# Fitting a minibinder to a Nocardia carrier domain

The surface this binder covers is a mostly helical patch on a carrier domain-containing protein from Nocardia. Leucine, valine and phenylalanine lie there among small polar residues and an aspartate. The binder, 72 residues long, meets the patch with two helices.

Target sequence: MRQRSSVEGRWSDPTSAAVTAIAELLGVPADQVSVTSPFNDLGLSSVQLARLTAVLEDALGVSISLTDLFDHPDIERLVEHTATR

Starting binder: QRNRESIEELKKEIERQYEEFRKGAKRRREREIADGGDPDEIREFDERFRGWVEQFEKGLRQLEEREEEEEQ

Backbone model:
């Protein structure tokens, strides 16, 4: 079942998945994405903040809103929140 | 950077999410006050909310200016 092996990268923890997704959204290397910096300090435009909900929903597998980003304003806090839902 | 149609779609998407955000934040604030919320925590909430509002309204204004520039 060769198709199953193509998803082996899913062993990444949720924090790494969110970092990768945000780095792709910004067009920067992943090492420039701090997991403790508030989302509104990452250099995201308002357009990118609005799109961030969909990007993180895909990366984390749960529904995410702008209110979730406001209430859990960095990657570490948001990932912890999604683990308790 | 994108064409006109792409900018219009982005603007509408942002406006929709921004409206939902404002409604949710207002409801959360009302619930916190009703529960006897700490004034310092409410003040911090309001300061964060204002910062987000300013960022989104600035971004929407910038999208409108880009649309107008392309129409000239």
């Amino acid at each position: 079942m060769r198709q199953r092996s193509s998803v082996e990268g899913r062993w990444s923890d949720p924090t790494s998945a969110a970092v990768t997704a945000i780095a792709e959204l910004l067009g920067v290397p992943a090492d420039q994405v701090s997991v403790t910096s508030p989302f509104n300090d990452l250099g995201l435009s308002s357009v990118q903040l609005a799109r961030l909900t969909a990007v993180l929903e895909d990366a984390l597998g749960v529904s995410i809103s702008l209110t979730d980003l406001f209430d859990h304003p960095d990657i570490e806090r948001l990932v912890e929140h999604t683990a308790t839902r | 950077q994108r064409n006109r149609e792409s900018i219009e779609e982005l603007k509408k998407e942002i406006e929709r999410q921004y409206e939902e955000f404002r409604k949710g934040a207002k409801r959360r604030r009302e619930r916190e006050i009703a529960d006897g919320g700490d004034p310092d925590e409410i003040r911090e909430f309001d300061e964060r909310f204002r910062g987000w509002v300013e960022q989104f309204e600035k971004g929407l204004r910038q999208l409108e200016e880009r649309e107008e520039e392309e129409e000239q």

Every structure and every effect on binding here is computed rather than measured. Each step makes replacements in the working design, the best binder so far.

## The binder's N-terminal loop and the area around target Val47

Problem 1: Does changing asparagine 3 to glutamate leave predicted binding unchanged?

Solution: Yes, essentially, so the starting design stays. Neither residue makes lasting contact with the target from this loop.

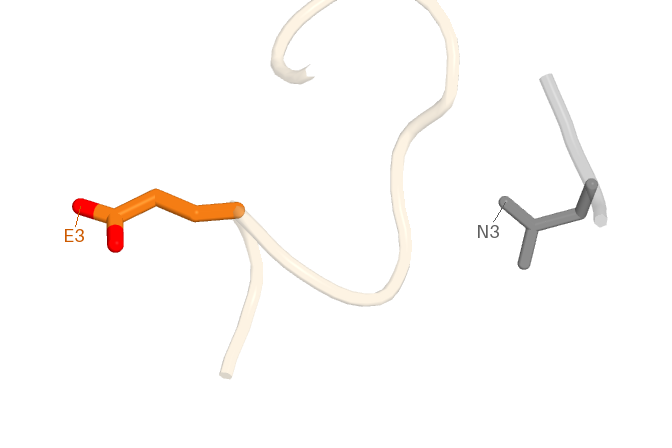
Asparagine 3 to glutamate, overlaid with the old side chain gray and the new one orange; target residues, blue in close-ups, are too distant to appear. Here and below, any dashes link polar atoms that lie close in one sampled model; a bond that most other predictions lack is treated as absent in the text.

Problem 2: What does leucine 63 to asparagine do to complex formation?

Solution: Complex formation is predicted to be disfavoured. Leu63, on the second helix, rests against target Val47, while the variant cannot be placed reliably. A polar amide is probably a poor partner for valine.

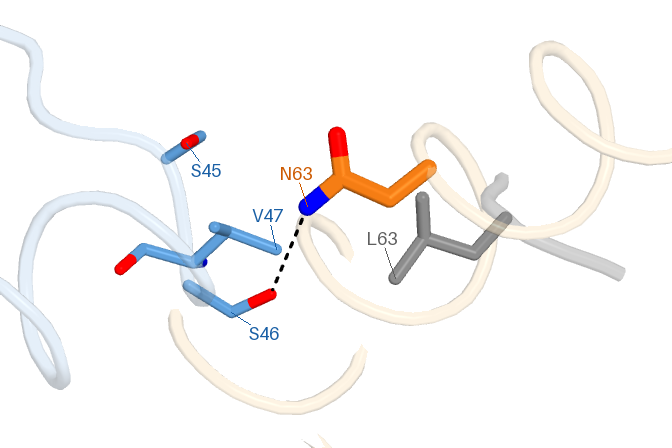
Leucine 63 to asparagine, beside target Ser45, Ser46 and Val47.

Problem 3: Where does the phenylalanine 56 to valine variant stand relative to the working design?

Solution: Far behind in predicted binding. From the second helix, Phe56 reaches target Ser46, Leu49 and Leu66. With valine, likely too short to span them, no dependable binding arrangement emerges.

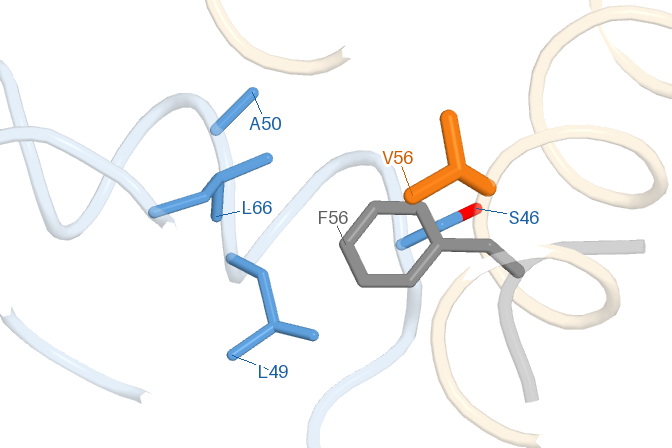
Phenylalanine 56 to valine, with target Ser46, Leu49 and Leu66.

Problem 4: Is predicted binding unchanged by arginine 48 to isoleucine plus leucine 63 to glutamate?

Solution: No, it falls steeply. The original residues touch target Phe70 and Val47 respectively, and the variant's placement is uncertain. A charge beside Val47 may be costly, but either replacement could contribute.

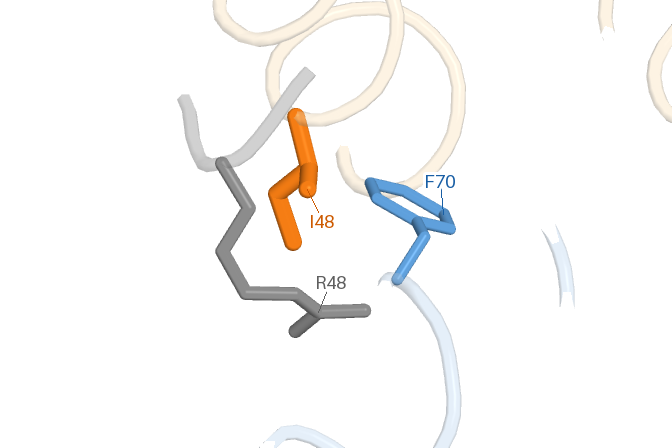
Arginine 48 to isoleucine, beside target Phe70.

Problem 5: How does leucine 10 to methionine affect complex formation?

Solution: It is predicted to be about the same, so leucine stays. On the first helix, Leu10 contacts target Val47 and Arg51. Methionine retains only Val47, suggesting that this hydrophobic contact suffices.

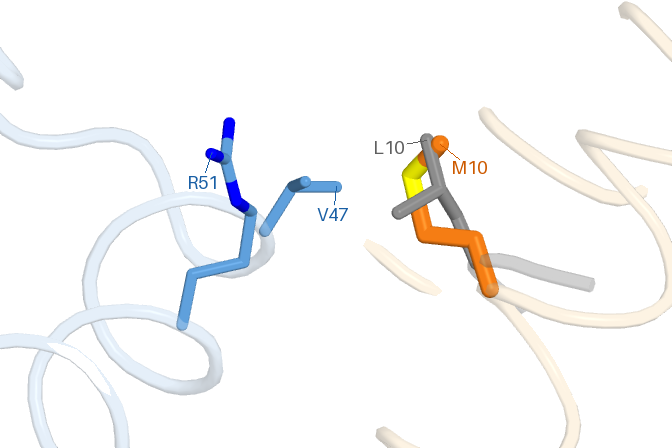
Leucine 10 to methionine, with target Val47 and Arg51.

## Around target Phe70

Problem 6: Where does glutamate 15 to alanine, together with arginine 48 to tyrosine, place the binder?

Solution: Ahead in predicted binding, and both replacements enter the working design. Position 15, on the first helix, has no persistent target contact either way. On the second helix, Tyr48 lies against target Phe70 as arginine does, and adds a hydrogen bond to its backbone.

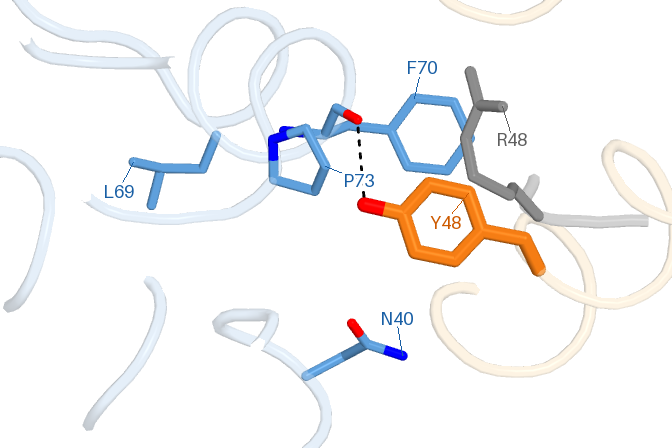
Arginine 48 to tyrosine, with target Asn40, Leu69, Phe70 and Pro73.

Problem 7: Does returning tyrosine 48 to arginine leave predicted binding unchanged?

Solution: No, it goes down, so tyrosine stays. Arginine still touches target Phe70 but lacks the backbone hydrogen bond here. Because binder Ala15 remains, this step isolates a benefit from tyrosine, whose rigid ring may suit an aromatic neighbour better than a flexible, charged chain.

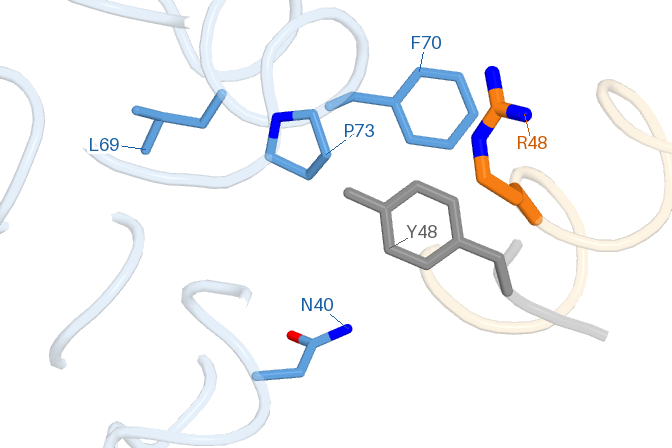
Tyrosine 48 to arginine, near target Asn40 and Phe70.

Problem 8: What follows for complex formation from tryptophan 52 to glutamine?

Solution: It is predicted to be strongly disfavoured. Trp52, on the second helix, covers target Leu66, Leu69 and Phe70. The variant has no trustworthy docked position, plausibly because smaller, polar glutamine cannot replace that broad hydrophobic face.

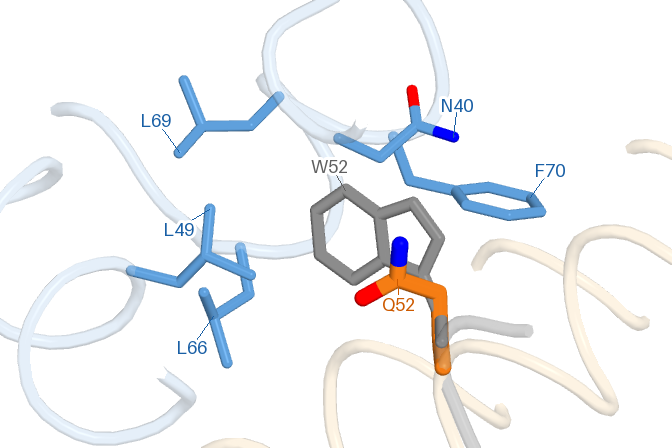
Tryptophan 52 to glutamine, overlaid on the earlier pose with target Leu66, Leu69 and Phe70.

Problem 9: How does arginine 28 to phenylalanine compare with the working design?

Solution: Its modelled binding is far behind. Arg28, on the first helix, forms a salt bridge with target Asp71. Phenylalanine cannot pair with that negative charge, which may explain why the variant's position is unresolved.

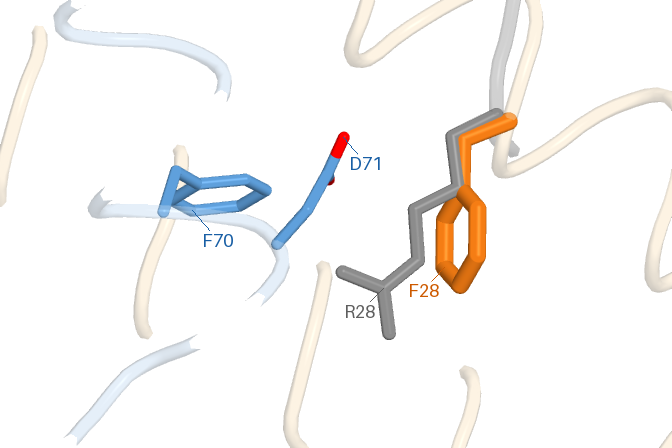
Arginine 28 to phenylalanine, overlaid on the earlier pose with target Phe70 and Asp71.

Problem 10: Do glutamine 17 to histidine and phenylalanine 45 to glycine leave predicted binding unchanged?

Solution: No, it drops sharply. Gln17 touches target Leu66 and Phe45 touches target Phe70, whereas the variant yields no reliable complex. Glycine removes a ring and may loosen the second helix, though its effect cannot be separated from histidine's.

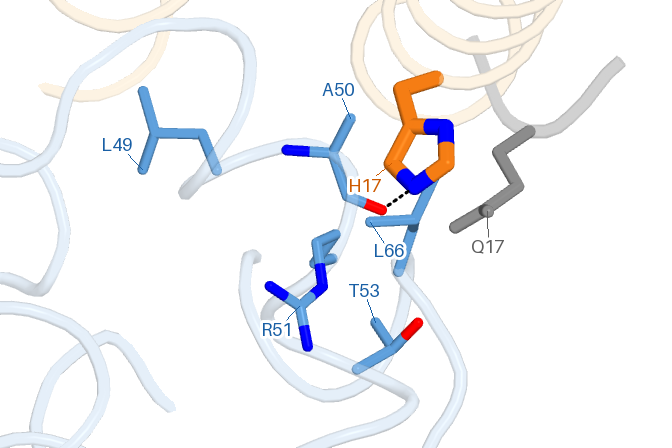
Glutamine 17 to histidine, near target Ala50, Thr53 and Leu66.

## Near target Ser46 and Leu66, and an outlying binder loop

Problem 11: What does glutamine 55 to threonine do to complex formation?

Solution: It is predicted to be favoured, and threonine is carried forward. On the second helix, Gln55 hydrogen bonds to the backbone of target Leu44 and touches target Ser46. Threonine keeps only the latter contact. Perhaps the bond does not repay the cost of immobilising a long polar side chain.

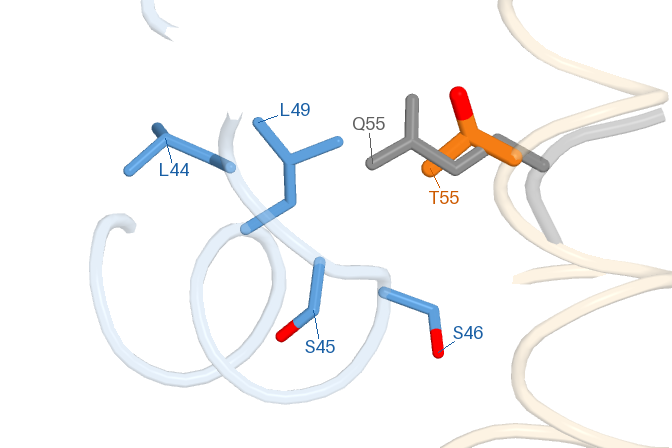
Glutamine 55 to threonine, with target Leu44, Ser45, Ser46 and Leu49.

Problem 12: Where does phenylalanine 56 to isoleucine stand against the working design?

Solution: Behind in predicted binding. The ring's contacts with target Ser46, Leu49 and Leu66 shrink to a graze of Leu49. Binder Leu10, Tyr48 and Trp52 also lose target Val47, Asn40 and Leu66 respectively, suggesting that the ring helps seat the wider interface.

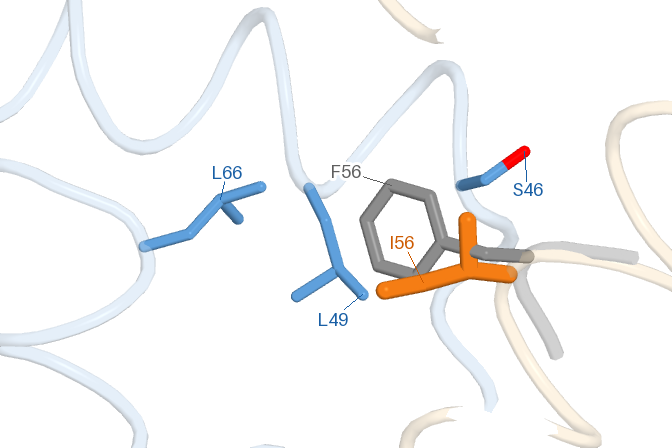
Phenylalanine 56 to isoleucine, with target Ser46, Leu49 and Leu66.

Problem 13: Does glycine 37 to valine leave predicted binding unchanged?

Solution: No, it goes up, and valine joins the working design. Neither residue engages the target consistently from this loop, so the contacts do not explain the gain.

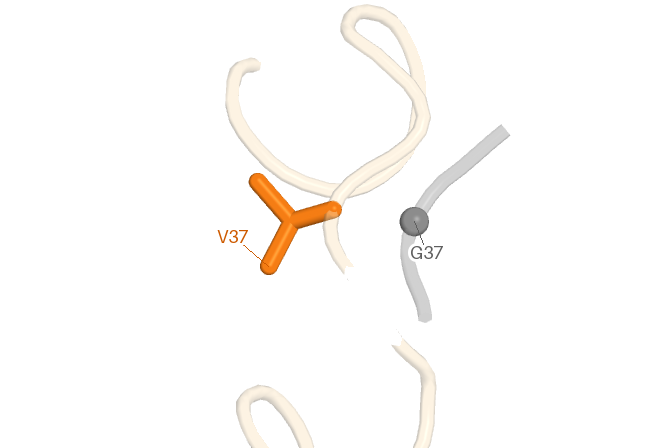
Glycine 37 to valine, with no target residue close enough to show.

Problem 14: How does glutamine 17 to lysine affect complex formation?

Solution: Little change is predicted, and glutamine stays. On the first helix, lysine keeps the contact with target Leu66 and adds target Ala50, while binder Ile14 gains target Val47. Extra contacts need not strengthen modelled binding.

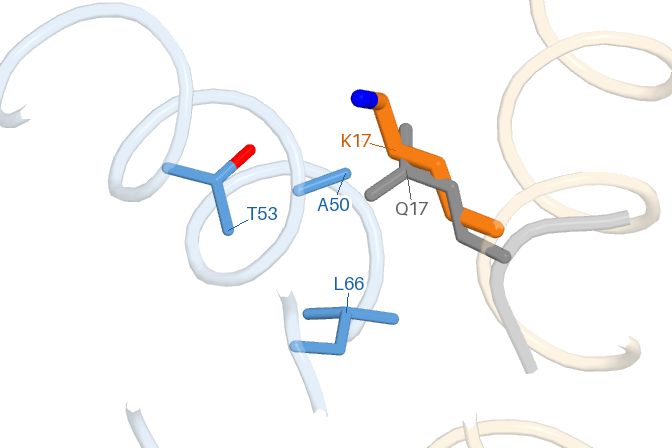
Glutamine 17 to lysine, with target Ala50, Thr53 and Leu66.

## Across both binder helices

Problem 15: Where does glycine 24 to valine, paired with phenylalanine 56 to isoleucine, stand?

Solution: Far behind the working design in predicted binding. Val24 brushes target Thr67, where glycine has no regular contact. Ile56 keeps target Leu66 but trades Ser46 and Leu49 for Ala50. Binder Ile14 and Thr55 gain contacts, while Tyr48 and Trp52 again lose some. The drop exceeds that for isoleucine alone, so Val24 may add harm, although the working design has since changed.

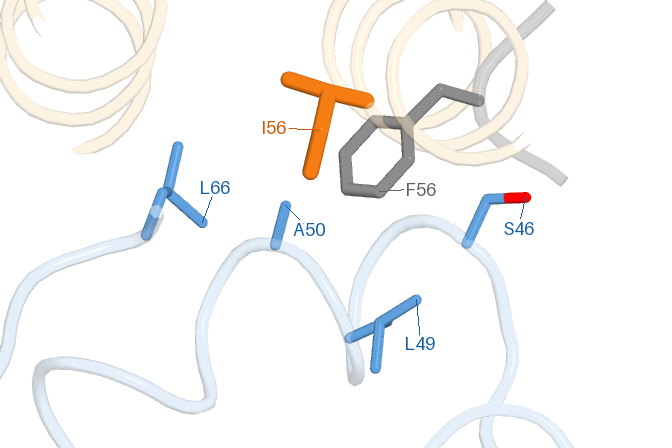
Phenylalanine 56 to isoleucine, with target Ser46, Leu49, Ala50 and Leu66.

Problem 16: Is predicted binding unchanged by asparagine 3 to glutamate plus tyrosine 48 to arginine?

Solution: No, it falls heavily. Position 3 remains away from the target. Arg48 swaps target Asn40 for Pro73 but keeps both the Phe70 contact and the backbone hydrogen bond, so that bond alone seems not to explain tyrosine's advantage. The contacts leave unclear why the loss exceeds that in step 7.

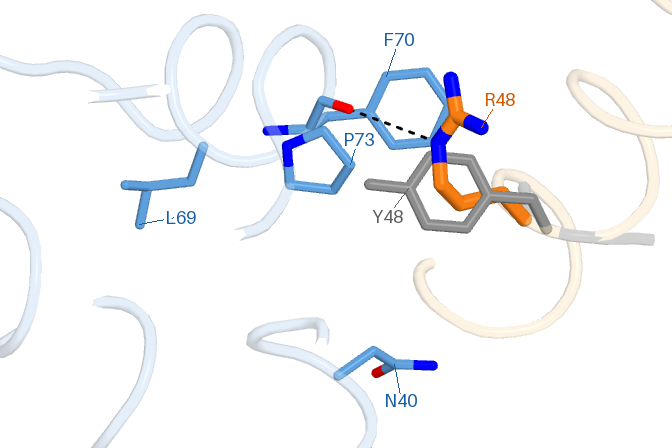
Tyrosine 48 to arginine, with target Asn40, Phe70 and Pro73.

Problem 17: What do phenylalanine 49 to alanine and glycine 59 to alanine do to complex formation?

Solution: It is predicted to be greatly disfavoured. On the second helix, Ala49 still touches target Phe70, and Ala59 meets target Ser46 and Val47 where glycine only skims Ser46. Despite gains elsewhere, binder Ala25, Tyr48 and Phe56 lose target Phe70, Asn40 and Ser46 respectively. The missing ring, crowding at position 59, or both could be responsible.

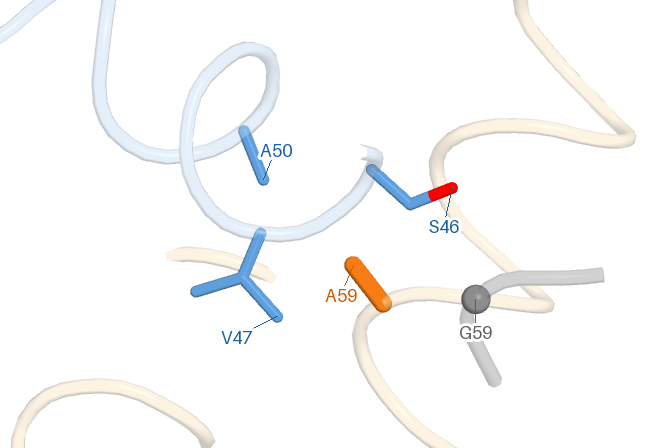
Glycine 59 to alanine, with target Ser46, Val47 and Ala50.

Problem 18: How does glycine 24 to valine, combined with tyrosine 48 to arginine, compare with the working design?

Solution: It is far behind in computed binding. Val24 gains target Thr67, while neighbouring binder Ala25 loses target Phe70. Arg48 retains the Phe70 contact and backbone bond but loses target Asn40. Bulk at position 24 may compound the loss of tyrosine, though valine is never tested there alone.

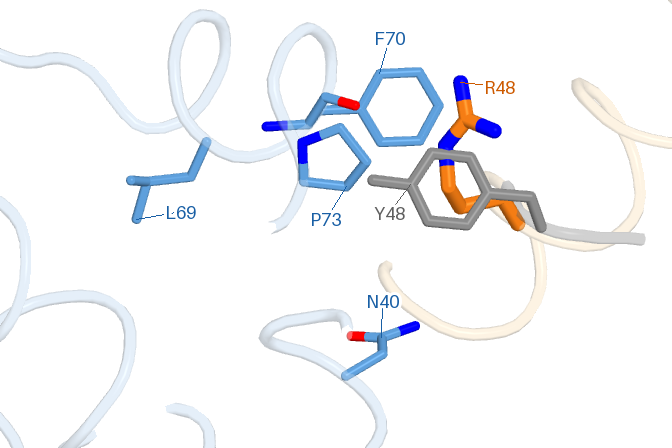
Tyrosine 48 to arginine, near target Asn40, Leu69 and Phe70.

## The whole interface

The best design carries glutamate 15 to alanine, glycine 37 to valine, arginine 48 to tyrosine and glutamine 55 to threonine. It is predicted to bind far better than the start, with a confidently modelled interface.

Final binder: QRNRESIEELKKEIARQYEEFRKGAKRRREREIADGVDPDEIREFDEYFRGWVETFEKGLRQLEEREEEEEQ

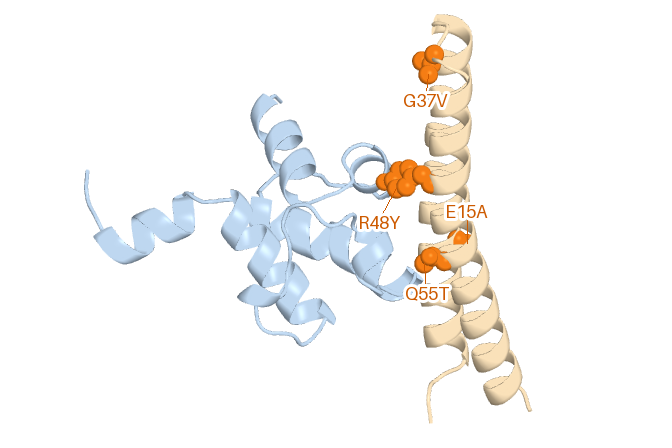
The final complex, with the target pale blue, the binder pale orange and side chains that differ from the start as orange spheres.

The predictions favour aromatic side chains over target Leu49, Leu66, Leu69 and Phe70. The clearest evidence is for binder Tyr48, Trp52 and Phe56. Binder Phe21, Phe45 and Phe49 also surround target Phe70, though none is tested alone.

Around that core, they favour a positive charge at binder position 28 facing target Asp71, hydrophobic residues at 10 and 63 toward target Val47, and compact threonine at 55. Valine at loop position 37 helps for reasons the contacts do not reveal.

They argue against shrinking the central rings, restoring arginine at 48, removing the salt bridge or making position 63 polar. Enlarging binder Gly24 or Gly59 also looks risky, although that evidence comes only from paired replacements.